The target was ferrous iron transporter protein A from Magnetococcaceae, or possibly one domain of it. Its binding site combined a helical surface with the edge of a beta strand, offering both side chains to pack against and backbone groups to pair with.

Target sequence: MTLADLKKGESVKVVALKGDNTVRQQLISMGLTVGKVISLRNSAPFGDPRIYNVMGYELSLRNRDAQKIQVEQAEA

The starting binder was a 115-residue nanobody, numbered here sequentially along its chain: QLQLVESGGGLVQAGGSMRLSCAASRNIAGYAVGWHRQAPGKQRELVAKIVGSITGIADSVKGRFTISRDNTKNTVYLQMNSLKVEDTAVYYCAAHDIYYQPSYWGQGTQVTVSS

Co-folded model of the target and the binder:
């Protein structure tokens, strides 16, 4: 399951970052690290980019980048 | 080595808009660039950040502030709308290399929102 598969209102936790080193470092620099809890807020027209909530921030990610973030369901 | 110069600050009435610019002395494609602010007596806080096509906006300003960049001008912008008195602060531009950790900071620009 990747972050690009997330549905509105679901919460997931980051388990791995994939992609080349540049993409991974960009994601890390924005605070997307293993263990972070993420939920989907909105999407732009046509469904890309999508807007995610990450620990006090809203992040806008293209689906091509969200596909590189492996996630699992977060449980309360 | 990397120099950042903020501009666009000043006095604005509550409900108004303002656009800050952060001009870099060279290409910033390999940098994460952010806007931070510090109000009197408060800790500096991250407001917005951009790297590549990824943008982030703090919850305290979501829906009101937007970050963008123009790589042909090596400039990052912070568009601030629906300004509130609590947005009054010195706004700093900061950049850090996504592979290394030296951070570069601008001198800051004062934004004052009057009621």
């Amino acid at each position: 399951m990747t972050l690009a598969d997330l549905k509105k209102g679901e919460s997931v936790k980051v388990v791995a970052l994939k992609g080349d080193n540049t993409v991974r470092q960009q994601l890390i620099s924005m605070g997307l690290t293993v263990g972070k809890v993420i939920s989907l807020r909105n999407s732009a027209p046509f469904g890309d980019p999508r807007i995610y909530n990450v620990m006090g921030y809203e992040l806008s990610l293209r689906n091509r980048d969200a596909q590189k973030i492996q996630v699992e369901q977060a449980e309360a | 080595q990397l120099q950042l110069v903020e501009s666009g600050g000043g006095l604005v009435q509550a409900g108004g808009s303002m656009r800050l610019s952060c001009a870099a002395s060279r290409n910033i494609a390999g940098y994460a660039v952010g806007w931070h602010r510090q109000a009197p007596g408060k800790q500096r806080e991250l407001v917005a950040k951009i790297v590549g096509s990824i943008t982030g906006i703090a919850d305290s300003v979501k829906g009101r502030f937007t970050i963008s960049r123009d790589n042909t001008k090596n400039t990052v912008y912070l568009q601030m709308n629906s300004l509130k008195v609590e947005d009054t602060a010195v706004y700093y531009c900061a950049a850090h290399d996504i592979y290394y950790q030296p951070s570069y900071w601008g001198q800051g620009t004062q934004v004052t929102v009057s009621s």

All structures and binding effects below were computed, and would need experiments to confirm them.

## Mutant 1: T55N, I57V and I98T

In the binder's CDR2, T55 and I57 made backbone hydrogen bonds with target S60 and E58, while I98 in CDR3 rested against target Q25. The mutant's predicted affinity was far lower than that of the starting design, which remained the running best.

Both backbone bonds survived, but T98 only grazed Q25, and binder K62 lost its salt bridge to E58. Either loss could have contributed, though no single mutation could be blamed.

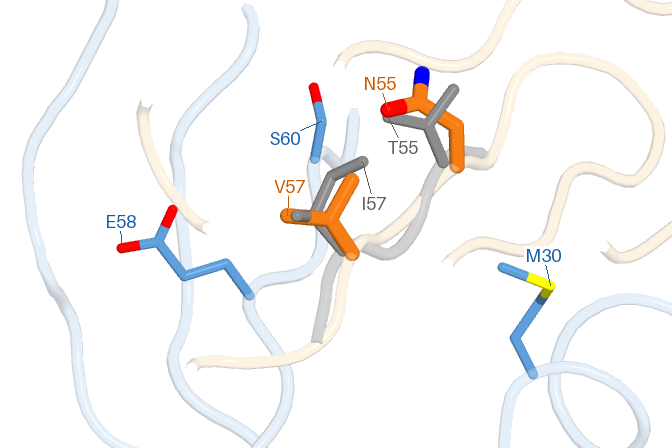
T55N and I57V near target M30, E58 and S60, with old side chains gray, new ones orange and target residues blue. Only one of the repeated predictions is pictured each time, with dashes for its possible hydrogen bonds; only those that persist from model to model count as bonds in the text.

## Mutant 2: A32L

A32, in CDR1, scarcely reached target S29. Calculations indicated that A32L favored complex formation, and it became the running best.

Leucine packed against target S29 and M30, probably filling space that alanine had left empty. Binder K49 also moved its hydrogen bond from the backbone of S29 to that of M30 and gained contact with target Y57.

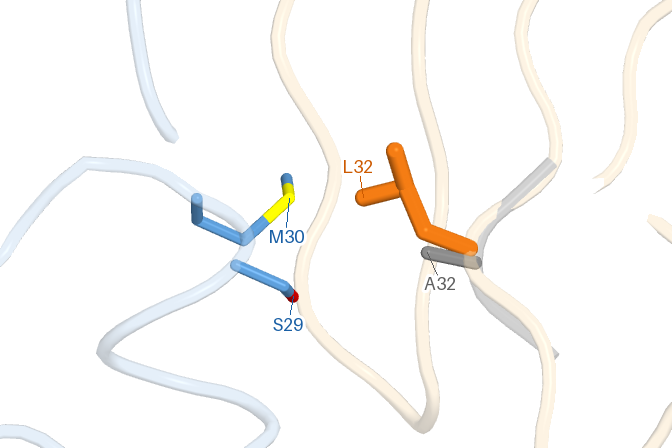
A32L beside target S29 and M30.

## Mutant 3: S53D

S53, in CDR2, formed a hydrogen bond with target D65. Introduced into the running best, S53D produced no net change in predicted binding and was not kept.

Aspartate made salt bridges with target R62 and R64 but sat close to the negative D65. Attraction and repulsion may have cancelled.

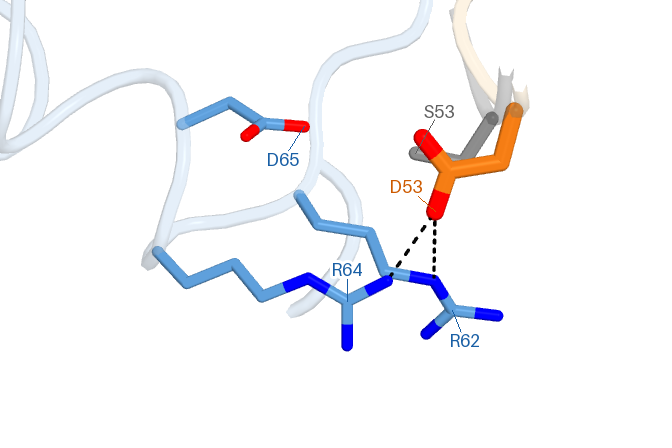
S53D among target R62, R64 and D65.

## Mutant 4: V51L, T55I and Y99P

Binder V51 packed against target Q26 and M30, and T55 paired with target S60. In CDR3, Y99 hydrogen-bonded to target T22 and leaned on Q25. Judged against the running best, the three mutations conferred greatly diminished predicted binding.

L51 and I55 kept the same partners, but P99 lost the hydrogen bond and most of the packing. Binder L46 and K49 also lost interactions with target Y57. This mutant alone could not show which change mattered.

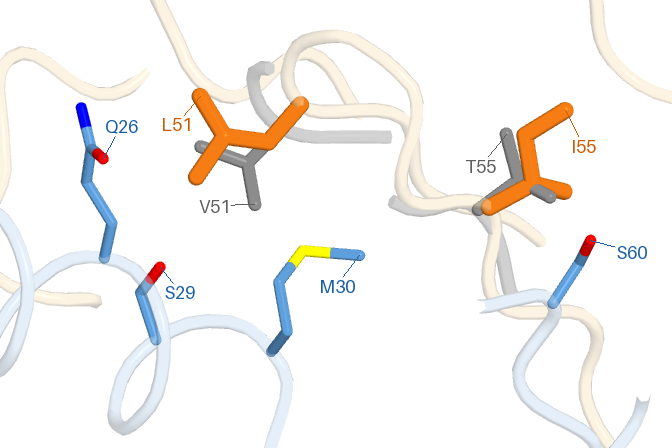
V51L and T55I with target Q26, S29, M30 and S60.

## Mutant 5: Y99P

Here only Y99, which touched target T22 and Q25, was replaced. Predicted affinity was similar to that of the running best, so tyrosine stayed.

Proline merely brushed target Q25 and S29. The tyrosine's contacts apparently added little, pointing to the other mutations, or their combination, as the trouble in mutant 4.

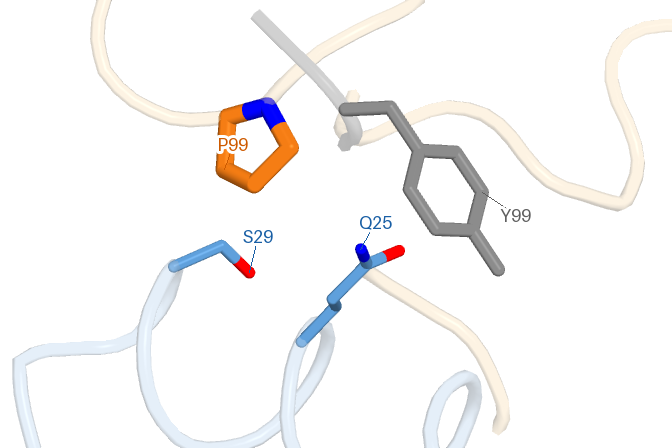
Y99P near target Q25 and S29, with the old binder laid onto the new pose.

## Mutant 6: V51L

V51, the CDR2 residue against target Q26 and M30, was also mutated alone. Calculations indicated that V51L disfavored complex formation.

Leucine touched the same residues, so the contacts did not explain the loss. The shorter valine may simply have fitted the helix better.

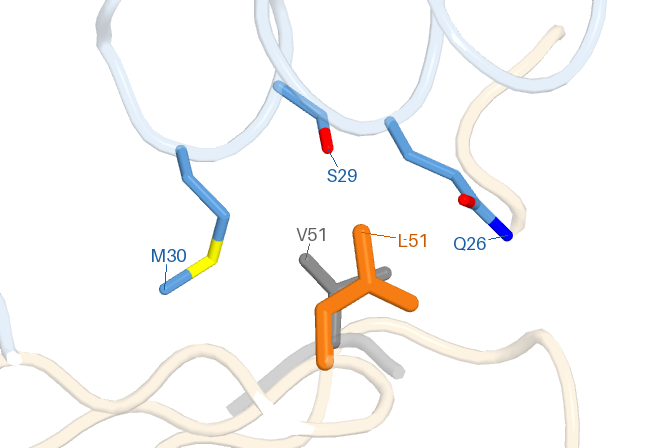
V51L beside target Q26, S29 and M30.

## Mutant 7: I54M

I54, in CDR2, lay against the hydrophobic target residues M30 and L61. In the running best, I54M produced no net change in modelled binding and was set aside.

Methionine kept those contacts and also reached target Q26, L27 and D65. The cost of ordering a more flexible side chain may have offset the extra packing.

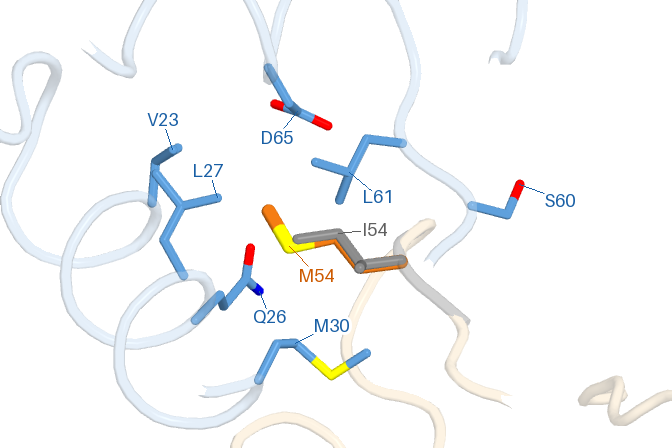
I54M among target Q26, L27, M30, L61 and D65.

## Mutant 8: I98L

Binder I98 rested on target Q25 and Q26. Judged against the running best, I98L conferred no change in predicted binding, and isoleucine remained.

Leucine met both glutamines too, suggesting that this spot tolerated either branching pattern.

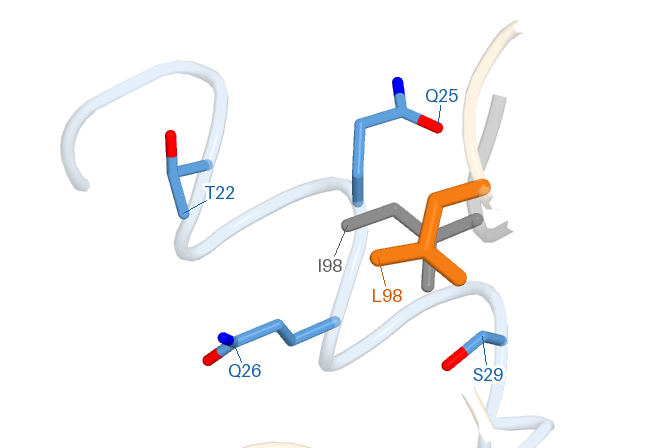
I98L near target T22, Q25, Q26 and S29.

## Mutant 9: G56R

The binder's G56, in CDR2, made only glancing contact with target M30, E58 and L59. Predicted affinity for G56R was far below that of the running best.

Arginine packed against target Y57, while binder framework residue L46 lost its packing and hydrogen bond there. A long, charged side chain may have suited this largely nonpolar patch poorly and displaced its neighbors.

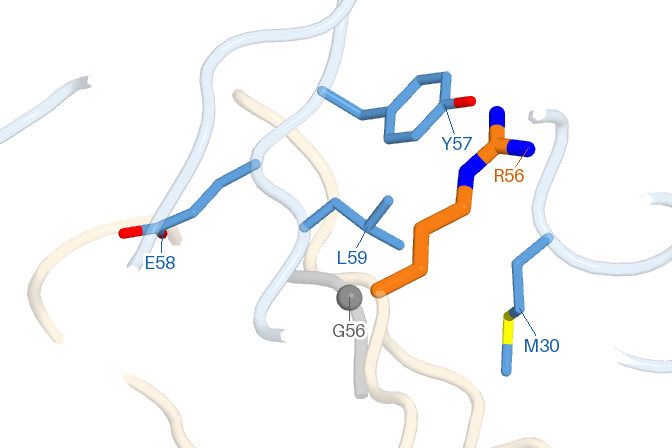
G56R with target M30, Y57, E58 and L59.

## Mutant 10: G52N, S53G and G56S

Binder G52 grazed target Q26, S53 bonded to target D65, and G56 lightly touched the target strand. Calculations indicated that these mutations strongly disfavored complex formation.

No reliable bound structure emerged, leaving the new contacts unknown. Glycine permits unusual backbone angles, so removing two and adding another may have reshaped CDR2.

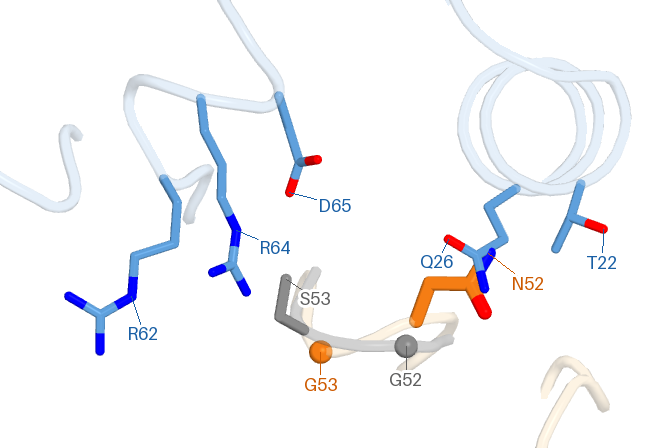
S53G and G52N, laid onto the earlier design's pose, near target T22, Q26, R62, R64 and D65.

## Mutant 11: L32I, I54L and T55L

Binder L32 touched target S29 and M30, I54 touched target M30 and L61, and T55 paired with target S60. Introduced into the running best, the mutations produced a large loss in predicted binding.

The binder could not be placed with confidence. Two of the swaps changed only branching, hinting that shape mattered around M30, but T55L could equally have been responsible.

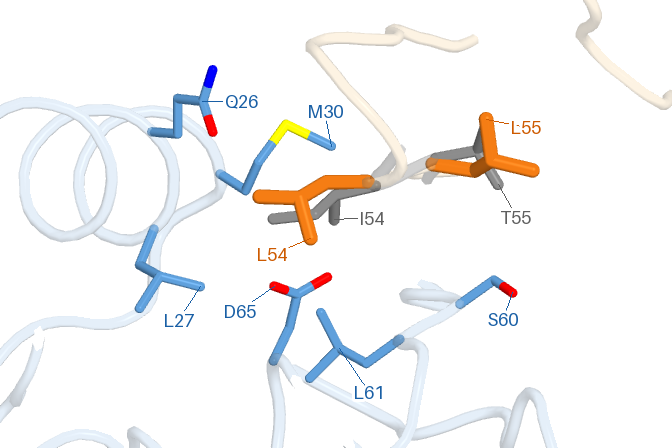
I54L and T55L with target Q26, M30, S60 and L61.

## Mutant 12: K49L

K49, in CDR2, hydrogen-bonded to the backbone of target M30 and packed against M30 and Y57. Compared with the running best, K49L conferred much weaker predicted binding.

The modelled complex was too uncertain to read. Leucine can mimic part of lysine's hydrocarbon stem, but its side chain cannot donate a hydrogen bond, which plausibly removed an anchor.

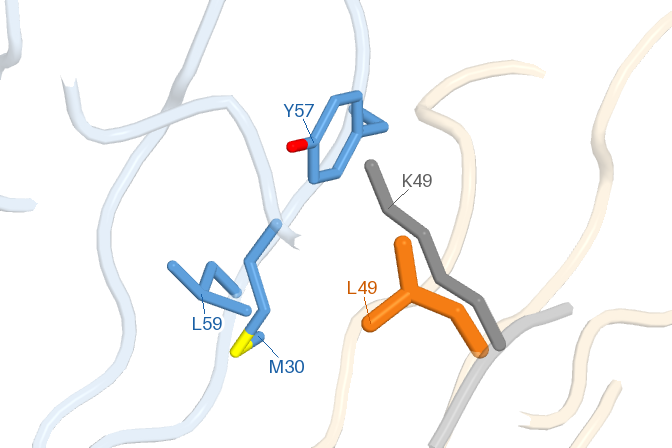
K49L near target M30, Y57 and L59.

## Mutant 13: K49N, T55I and A58V

Binder K49 engaged target M30 and Y57, T55 paired with target S60, and A58 also touched Y57. This mutant had lower predicted affinity than the running best.

N49 still packed against M30 but hydrogen-bonded to Y57 instead, and binder L46 lost its bond to that tyrosine. I55 and V58 kept the old contacts. Asparagine may have been too short to reach the helix backbone, though its effect was not isolated.

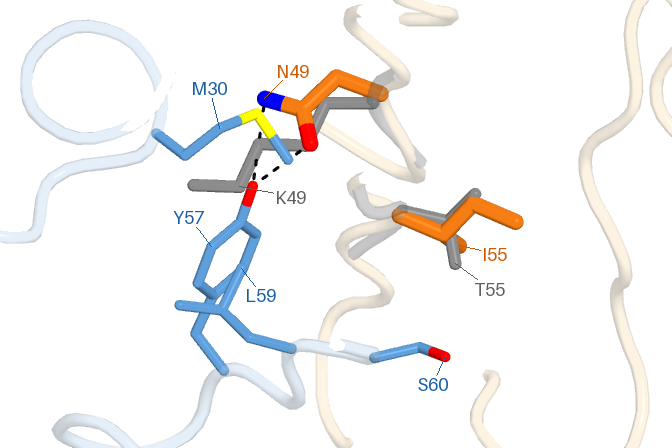
T55I and K49N with target M30, Y57, L59 and S60.

## Mutant 14: L32D, S53R and I57F

Binder L32 covered target S29 and M30, S53 bonded to target D65, and I57 paired with target E58. Calculations indicated that the combination strongly disfavored complex formation.

There was no trustworthy pose to inspect. Burying aspartate's charge against M30 would probably be costly, but the two bulkier residues could also have interfered.

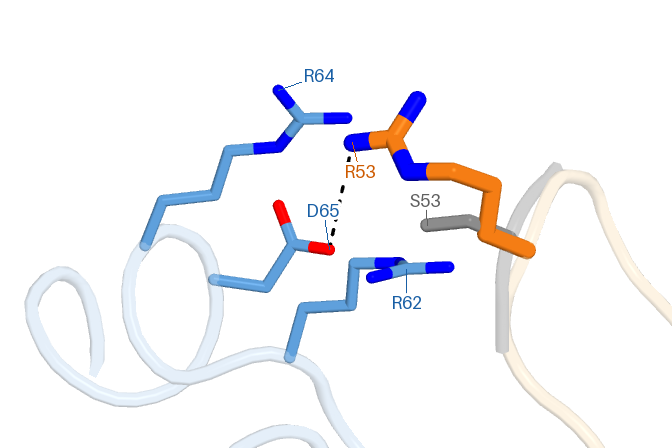
S53R beside target R62, R64 and D65.

## Mutant 15: T55H

Binder T55 met target S60 backbone to backbone. Placed in the running best, T55H produced a loss in predicted binding.

Histidine preserved the bond and added packing against S60, so the contacts offered no explanation. One possibility is that threonine, which favors strands, held the backbone in a better shape.

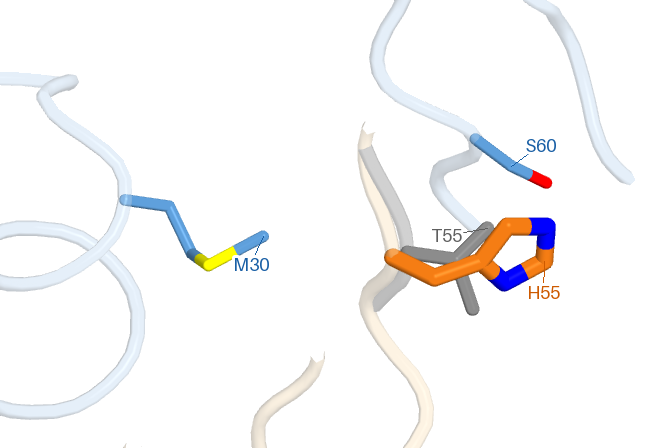
T55H near target M30 and S60.

## Mutant 16: I54F

Binder I54, against target M30 and L61, was exchanged for an aromatic residue. Judged against the running best, I54F conferred sharply diminished predicted binding.

Phenylalanine additionally reached target V23, Q26, L27 and D65, but binder S53 and Y99 lost their hydrogen bonds to the target. Since flexible methionine had been tolerated, the rigid ring was probably too bulky to settle in.

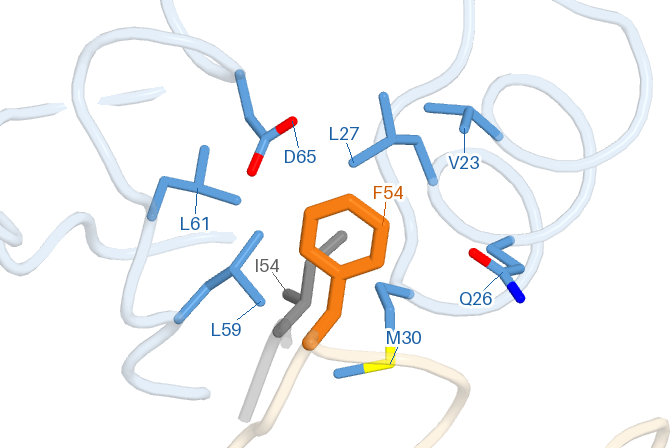
I54F among target V23, Q26, L27, M30, L61 and D65.

## Mutant 17: I54M, T55I and G56L

Binder I54 touched target M30 and L61, T55 paired with target S60, and G56 skimmed target M30, E58 and L59. Predicted affinity was higher, and this mutant became the running best.

M54 extended to target Q26, L27 and D65, I55 kept the backbone bond, and L56 packed against target Y57 and L59. Binder K49 shifted its bond back to target S29. With I54M neutral alone, hydrophobic filling by L56 was an appealing explanation, but the gain could be credited only to the trio.

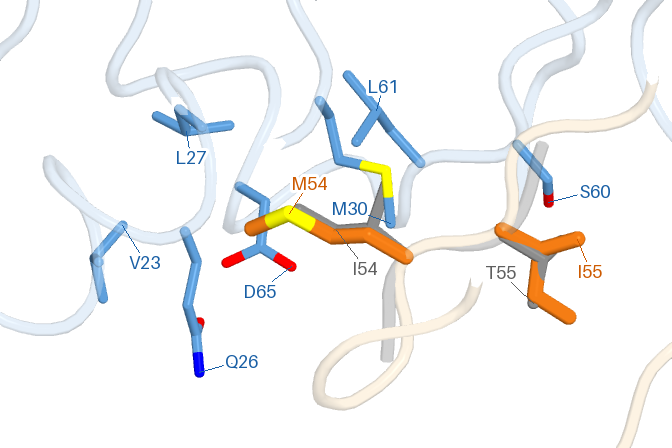
I54M and T55I with target Q26, L27, M30, S60, L61 and D65.

## Mutant 18: V51P, M54L and Y99N

Binder V51 and M54 shared target Q26 and M30, with M54 also reaching L27, L61 and D65. Binder Y99 touched target T22 and Q25. Calculations indicated that the mutations strongly disfavored complex formation.

No dependable binding arrangement was found. Proline may have distorted CDR2, or leucine may have fitted poorly at position 54; the effects could not be separated.

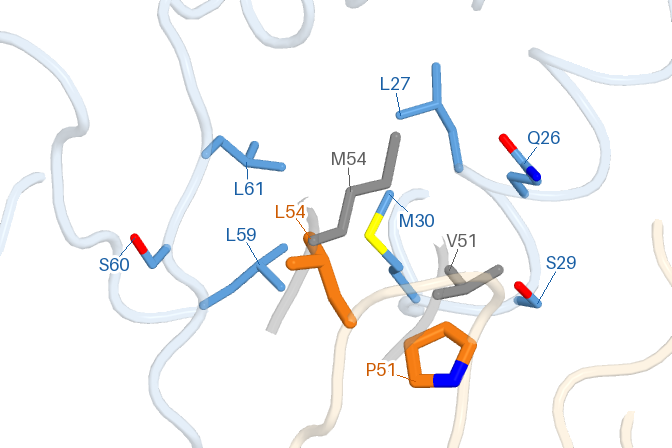
M54L and V51P near target Q26, L27, M30 and L61.

## Mutant 19: S53D

In the updated running best, S53 only brushed target S60, R62 and D65. Introducing S53D again produced no net change in predicted binding, so serine stayed.

Aspartate packed against target R62 and formed a salt bridge with R64. That attraction may only have repaid the cost of stripping water from the charges.

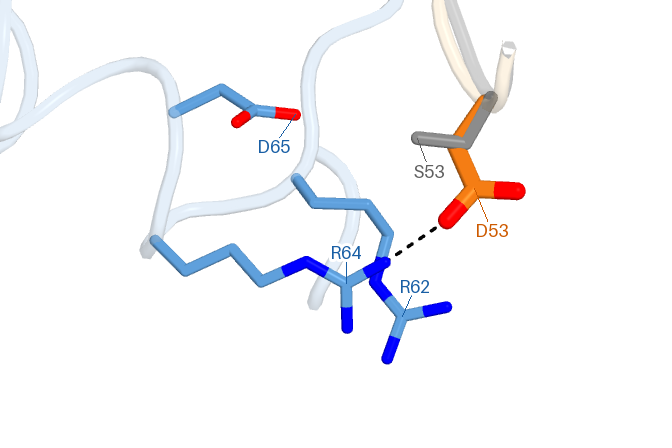
S53D with target R62, R64 and D65.

## The overall best

The best design was mutant 17, which carried A32L, I54M, T55I and G56L. It had a confidently modelled interface and far better predicted binding than the start.

Final sequence: QLQLVESGGGLVQAGGSMRLSCAASRNIAGYLVGWHRQAPGKQRELVAKIVGSMILIADSVKGRFTISRDNTKNTVYLQMNSLKVEDTAVYYCAAHDIYYQPSYWGQGTQVTVSS

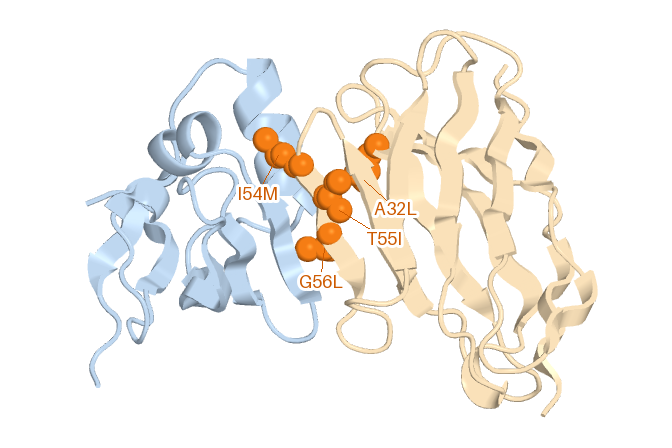
The whole final complex, with the target pale blue, the binder pale orange and side chains that differ from the start as orange spheres.

## What this target wants

The predictions favored an interface carried by CDR2 and its neighbors, with binder positions 55, 57 and 59 pairing their backbones with target S60, E58 and G56. The best designs had strand-friendly, beta-branched residues at 55 and 57.

Around target M30, they favored well-fitted hydrophobic side chains on the binder: leucine at 32, valine at 51, and isoleucine or methionine at 54, alongside a lysine at 49 that could reach the helix backbone. Leucine at 56, against target Y57 and L59, was favored together with M54 and I55. The single swaps tried at binder positions 53, 98 and 99 mattered little.

The predictions argued against leucine at 49 or 51, phenylalanine at 54, histidine at 55 and arginine at 56. Extra contacts alone were a poor guide: the favored side chains appeared to fill the available space while preserving the strand pairing and the lysine anchor.